Shaping a minibinder for a Paucibacter DUF6795 protein

The target is a DUF6795 domain-containing protein from Paucibacter aquatile, possibly one domain of a longer chain. Its site combines strands bearing aromatic and charged side chains with neighbouring loops and a leucine-rich helical stretch.

Target sequence: MANSSPLVIFSQVKGTVLEQGRAVVGAVIERQVEWNDEKSTDRAKTAADGSFVLPALTRKASLLDRLLPSEPMVKQTILILHEGKSYKAWYFFKRNYKDNGELDGRPIQMVCRLEREPAKHGEVFGICELQ

Starting binder, 88 residues: MTEEELIEREREIERENQEEYQELQDHYERLKERYEQAGGEEAEELRDDMIFVLGLMGELLIFMPAQRRRNRLRRRLFRLLRRLRRRQ

The predicted pose of the binder on its target:
């Protein structure tokens, strides 16, 4: 059996967006992933309870990746777009291709409060507290 | 994707990364201003945040050169493979 597995370039994210304790409904959650020369953008919206889900993003190793291997390095950004403002939810450099490897095996679950300023949460930069 | 499209995409990505670097630097400078007027525990927290943001700026700088080199090699290999397939 082949031993190659897809490269996880951004694990699944589940989160909730709040503002002063109230759910923020209909906010756009924009994810930007940069890996090699590829930049991908996808979006979700917050539900009535402020919750959102971004599915895991995976890629197959290309011929170039097999011939010219390098240290894994994936630039990961999540923005919350609401009422014309942009809030940095997640900014991280993933140095592995493991599922849930961003937080050493923990699933990504976070609470994002729009009144907060971006700061360090573990090794992630943004407004969201990691659960 | 054509070669010209690849080059333009690389330029756009570079511009966006340079803007991100500037945003991180601006954030660092705001932390520094607060740090210079803070004391005690607040100053220590701001110092830790400044160090962390400097680390992110360093990661981004390392990321950018490696990505450009890899893209150049990918284009060279892609062109070679296309030539080999077309010579049948």
């Amino acid at each position: 059996m082949a031993n190659s597995s897809p490269l996880v370039i951004f694990s699944q994210v589940k989160g909730t967006v709040l503002e002063q304790g109230r759910a923020v409904v209909g906010a756009v959650i924009e994810r930007q992933v940069e890996w090699n020369d590829e930049k991908s953008t996808d979006r979700a919206k917050t539900a009535a309870d402020g919750s959102f889900v971004l599915p895991a993003l995976t890629r197959k190793a290309s011929l170039l990746d097999r011939l010219l291997p390098s240290e894994p390095m994936v630039k990961q950004t999540i923005l919350i777009l609401h009422e014309g403002k942009s809030y940095k939810a997640w900014y991280f450099f993933k140095r592995n291709y493991k599922d849930n490897g961003e937080l050493d095996g923990r699933p990504i679950q976070m609470v994002c409060r729009l009144e907060r300023e971006p700061a360090k949460h573990g090794e992630v930069f943004g407004i969201c507290e990691l659960q | 994707m054509t070669e010209e499209e690849l080059i333009e995409r690389e330029r756009e990505i570079e511009r966006e990364n340079q803007e991100e670097y500037q945003e991180l630097q601006d954030h660092y400078e705001r932390l520094k201003e607060r740090y210079e007027q803070a004391g005690g525990e607040e100053a220590e927290e701001l110092r830790d945040d400044m160090i962390f943001v400097l680390g992110l700026m360093g990661e981004l700088l390392i990321f950018m050169p490696a990505q450009r080199r890899r893209n150049r090699l990918r284009r060279r290999l892609f062109r070679l493979l296309r030539r080999l397939r077309r010579r049948q």

All structures and binding outcomes here are computed, not measured. Each design is compared with its parent, the best so far. Changes are always in the binder, and the residues they contact are the target's.

Q: What do E20Q, F52Y and E59D do? E20 binds target K75 and Y91, F52 rests against K120 and E123 through F125, and E59 meets F93 and R95.

A: The modelled interface deteriorates sharply. Y52 and D59 keep their partners, but Q20 trades the K75 salt bridge for a hydrogen bond, so the missing charge may matter.

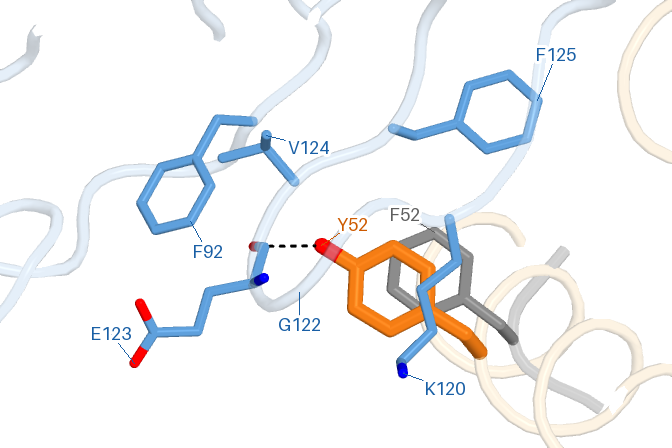
F52Y near target K120, E123 and F125, with the old side chain gray, the new orange and target residues blue. Only one of the repeated predictions is pictured each time, with dashes for its possible hydrogen bonds; some don't hold up in repeat predictions, and the text doesn't count them.

Q: What about E16D, F52L and R70I? E16 pairs with target K39, F52 covers the F125 patch, and R70 contacts N36, D65, L68 and S70.

A: The predicted effect is neutral. D16 keeps its salt bridge and L52 most of its packing, while I70 only grazes the target. R70's polar bonds look dispensable here.

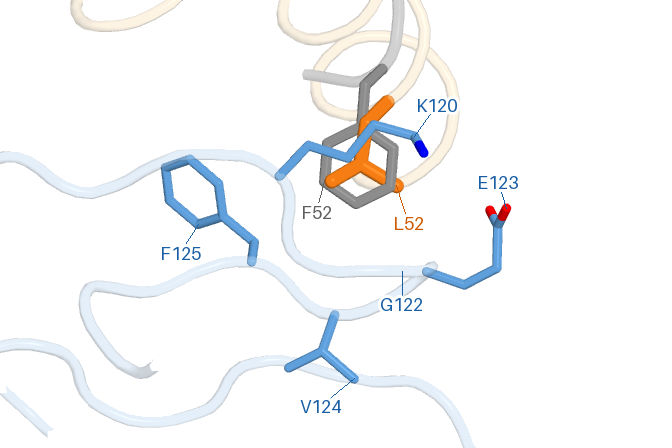
F52L beside target K120, E123 and F125.

Q: How do L6M, E16W and E59R fare? L6 has no steady partner, while E16 and E59 form salt bridges with target K39 and R95.

A: They are predicted to weaken binding. W16 gains packing, but R59 brings positive charge close to R95, a plausible source of repulsion. The starting design remains the parent.

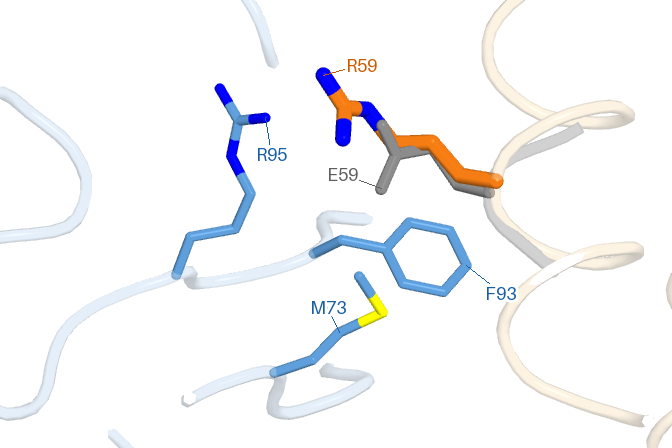
E59R beside target M73, F93 and R95.

Q: And L6M with I13L and E20D? L6 lacks a regular contact, I13 leans on target K39, and E20 binds K75 and Y91.

A: The modelled interface improves, and all three changes carry forward. L13 additionally reaches E34. The shorter D20 keeps both polar bonds and packs against Y91, suggesting a snugger fit, though no change is tested alone.

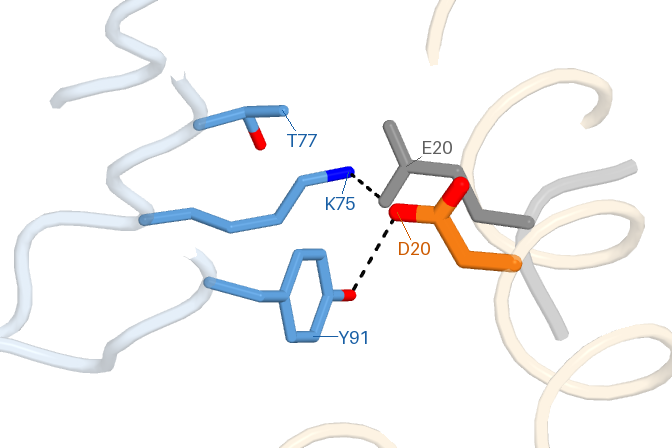
E20D beside target K75, T77 and Y91.

Q: What follows from F52Q, I62T and R70V? F52 lies on the target's F125 patch, I62 touches M73, and R70 contacts N36, D65 and L68.

A: This is expected to be a weaker binder. T62 still meets M73, V70 makes little contact, and Q52 retains only K120. Since an earlier design tolerates losing R70, the lost hydrophobic packing at 52 is the likelier cause.

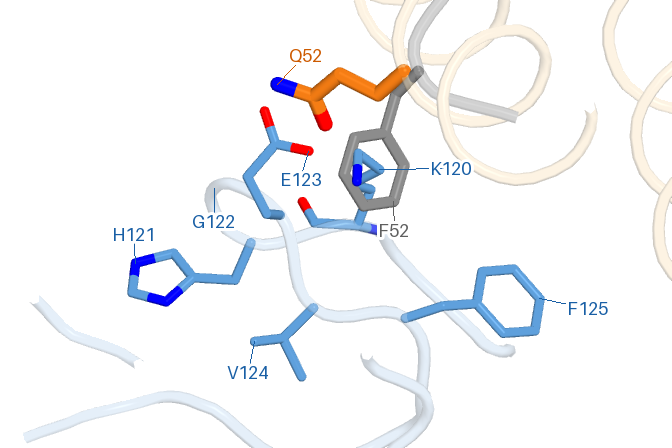
F52Q beside target K120, E123, V124 and F125.

Q: What happens with L13Q, D20P and L60V? L13 touches target E34 and K39, D20 binds K75 and Y91, and L60 sits against F93.

A: The predicted effect is strongly negative, with no reliable binding arrangement to inspect. Proline removes the acid and may distort the first helix, but the cause is uncertain.

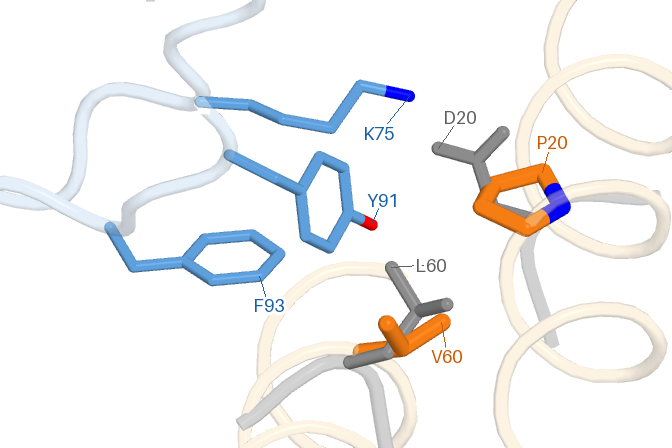
D20P and L60V with target K75, Y91 and F93.

Q: How about L13Q, F52G and L77Y? L13 packs against target E34 and K39, F52 covers the F125 patch, and L77 brushes L64 and L67.

A: These changes are expected to hurt. Q13 and G52 scarcely reach the target, and Y77 finds no steady partner. Removing hydrophobic contact from both helices probably contributes.

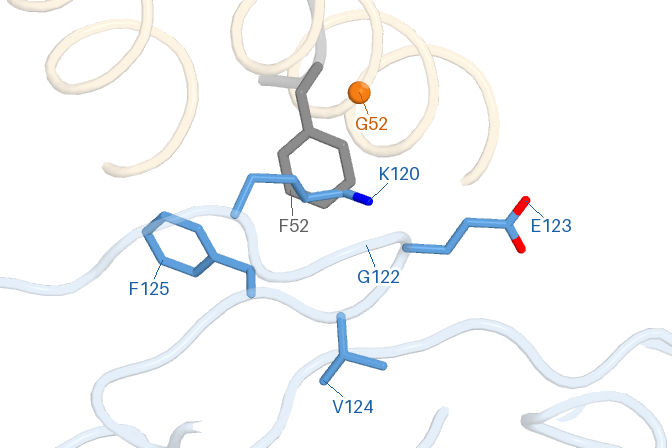
F52G beside target K120, E123, V124 and F125.

Q: What comes of E16I, L60Y and R74Y? E16 pairs with target K39, L60 touches F93, and R74 pairs with D37 while lying against L64 and L68.

A: The modelled interface deteriorates badly. The salt bridges at 16 and 74 vanish, although Y74 hydrogen-bonds to D65. Y60 reaches K75, and binder D20 and L56 lose interactions with Y91, perhaps through crowding.

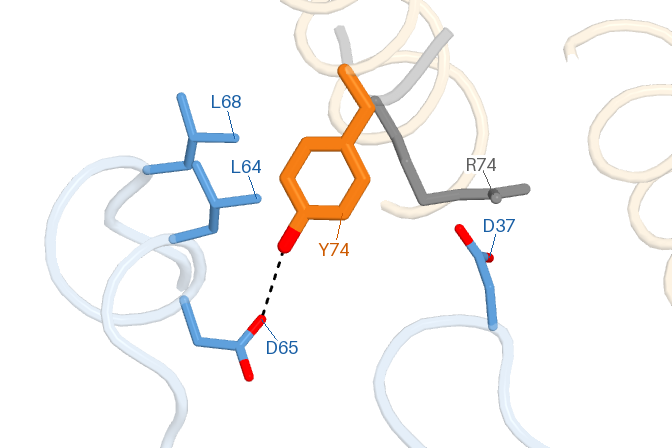
R74Y among target D37, L64, D65 and L68.

Q: What about E16W, F63H and R74W? E16 and R74 pair with target K39 and D37, and F63 contacts E34, M73, K75 and F93.

A: Predicted binding is about unchanged, and the parent stays. The binder shifts, with H63 keeping only M73 and W74 only L68. W16 spreads over Q32, V33, E34, K39 and K75, possibly offsetting the losses.

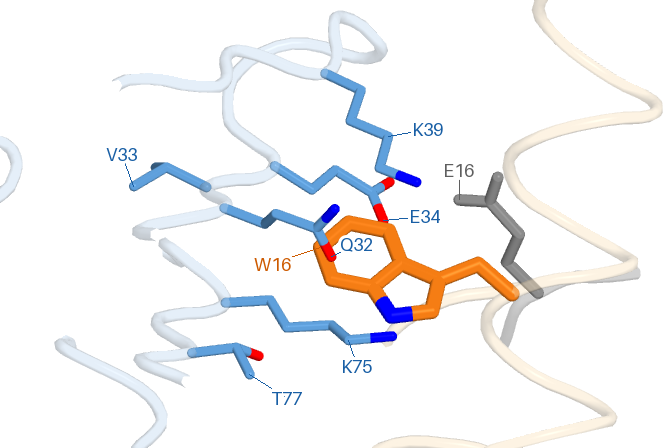
E16W beside target Q32, V33, E34, K39 and K75.

Q: How do D20N, E59R and R70Q fare? Their original side chains form salt bridges with target K75, R95 and D65, respectively.

A: This is expected to be a much weaker binder. All three bridges disappear, and N20 also loses the hydrogen bond to Y91. Losing the acid at 20 and reversing the charge at 59 are the likelier costs.

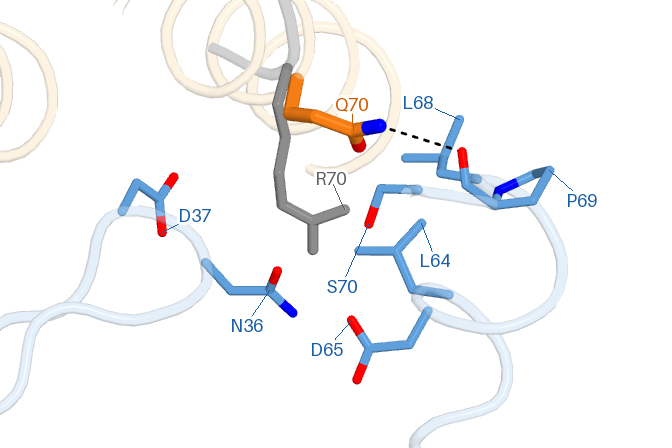
R70Q near target N36, D65, L68 and S70.

Q: And N17L, L56E and L60Y? N17 hydrogen-bonds to target E34 and K75, L56 rests on Y91 and F125, and L60 on F93.

A: They are predicted to weaken binding greatly, and the binder has no dependable placement. Putting charge against aromatic rings and removing polar bonds could both be costly.

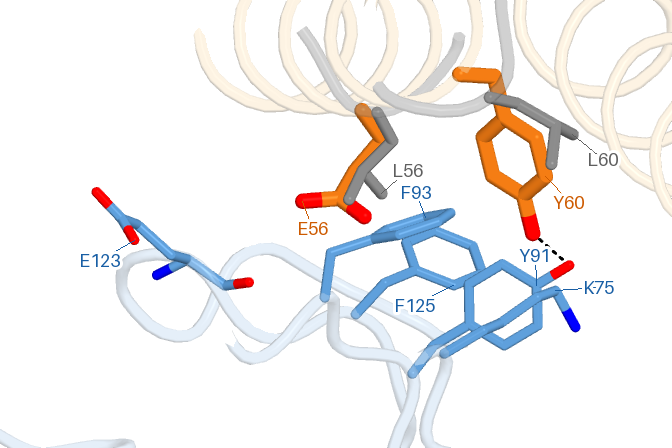
L60Y and L56E with target Y91, F93 and F125.

Q: What do L24F, D49Q and R86G do? L24 touches target F125, D49 just brushes K120, and R86 has no lasting contact.

A: The predicted effect is positive, making this the new parent. F24 spans Y91 and F125, and Q49 packs against A119 and K120, plausibly filling out this end of the interface. The binder also shifts: its R9 pairs with target E38, while its F63 leaves E34 and K75. Credit cannot be divided among the changes.

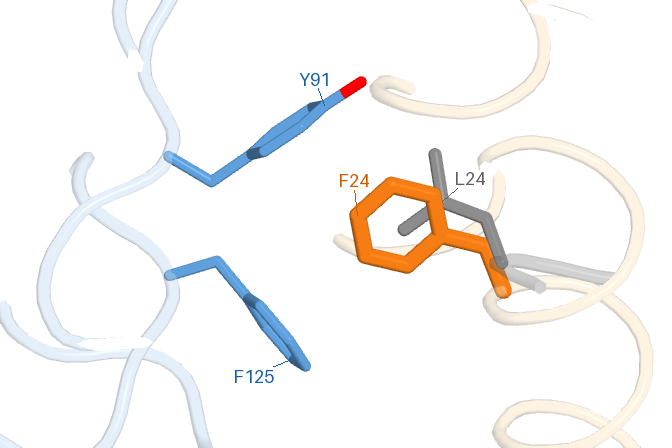
L24F beside target Y91 and F125.

Q: What happens with N17F, E59R and F63V? N17 bonds to target E34 and K75, E59 meets F93 and R95, and F63 now touches only M73.

A: The modelled interface deteriorates steeply. F17 packs but cannot make those hydrogen bonds, and V63 hardly reaches M73. R59 again approaches R95, consistent with charge repulsion.

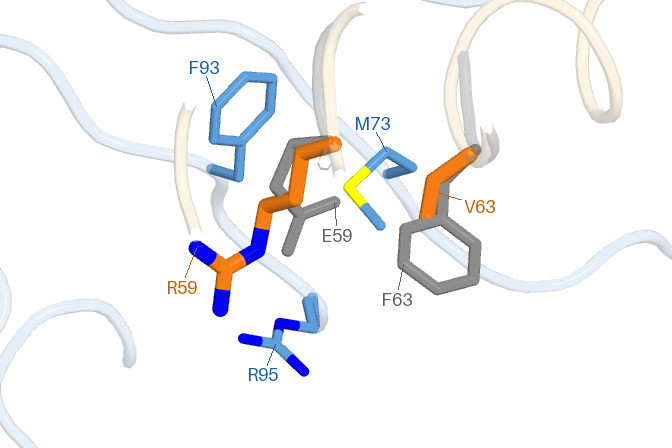
E59R and F63V near target M73, F93 and R95.

Q: How about E16R, M64L and L77H? E16 pairs with target K39, M64 nestles among E34, M73, K75 and F93, and L77 grazes L68.

A: They are expected to hurt severely. No trustworthy complex emerges, so contacts cannot explain it, though arginine near K39 may be repelled.

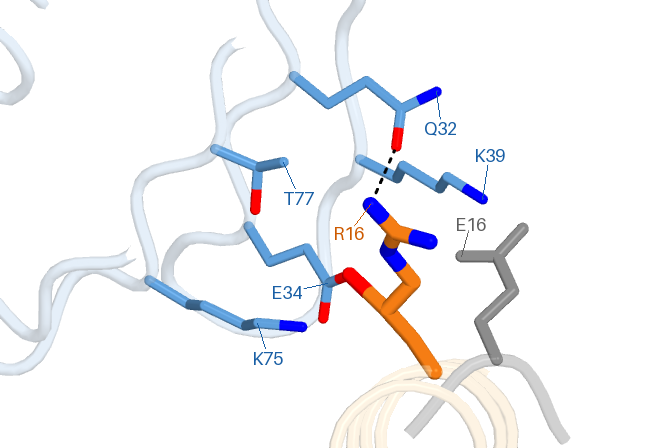
E16R with target Q32, E34, K39 and K75.

Q: What follows from R9F, E16R and L60M? R9 binds target E38 and the D37 backbone, E16 pairs with K39, and L60 touches F93.

A: The predicted effect is heavily negative. The binder shifts and F9 loses steady contact, while M60 keeps F93. R16 hydrogen-bonds to Q32 but sits near the positive K39, a likely penalty.

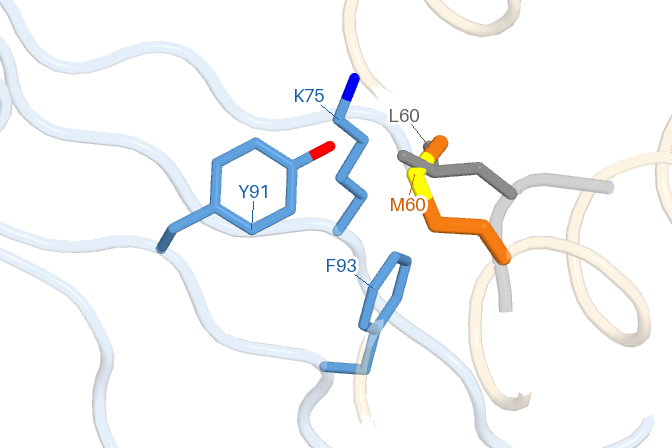
L60M beside target K75, Y91 and F93.

Q: And R9H, E59I and M64L? R9 binds target D37 and E38, E59 meets F93 and R95, and M64 contacts E34, M73, K75 and F93.

A: The modelled interface holds about level, so the parent stays. H9 keeps the backbone bond to D37, and I59 and L64 both touch F93. The bridges to E38 and R95 thus seem optional, and M64L alone is unlikely to explain the earlier collapse.

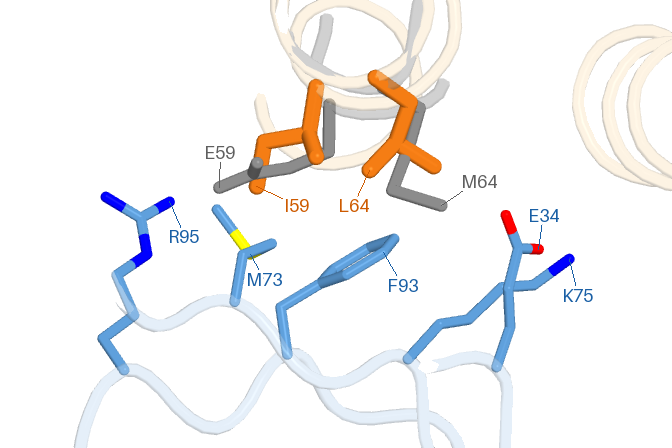
M64L and E59I near target E34, M73, F93 and R95.

The best design carries L6M, I13L, E20D, L24F, D49Q and R86G. Its interface is confidently modelled, and it is predicted to bind far more strongly than the start.

Final binder: MTEEEMIERERELERENQEDYQEFQDHYERLKERYEQAGGEEAEELRDQMIFVLGLMGELLIFMPAQRRRNRLRRRLFRLLRRLRGRQ

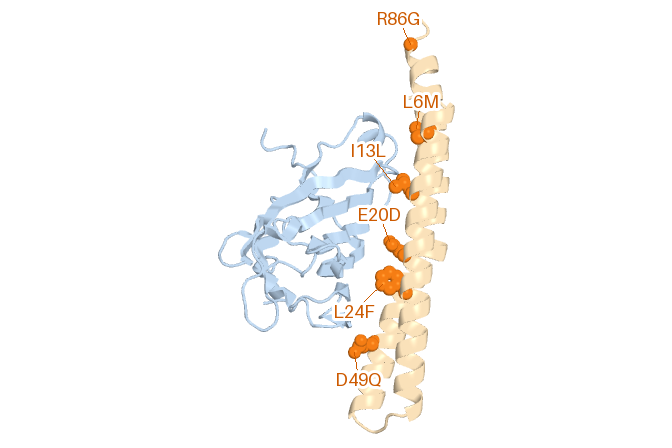
The final complex, with the target pale blue, the binder pale orange and side chains differing from the start as orange spheres.

What does this target want? With changes always grouped, these lessons are inferences. The predictions favor hydrophobic cover over target Y91, F93 and F125, supplied by binder F24, F52, L56 and L60. Leucine is tolerated at 52, whereas designs with glutamine, glycine or tyrosine there fare worse. Every design replacing L60 does much worse.

They also favor an acid at binder position 20, aspartate in the best design, facing target K75 and Y91. Nearby, binder N17 supplies hydrogen bonds to E34 and K75, and L13 packs against E34 and K39.

Binder positions 16 and 59 are more flexible: glutamate suits both, but tryptophan at 16 and isoleucine at 59 each appear in a design that matches its parent. The predictions argue against arginine at either, facing target K39 and R95, and against proline or a neutral amide at 20.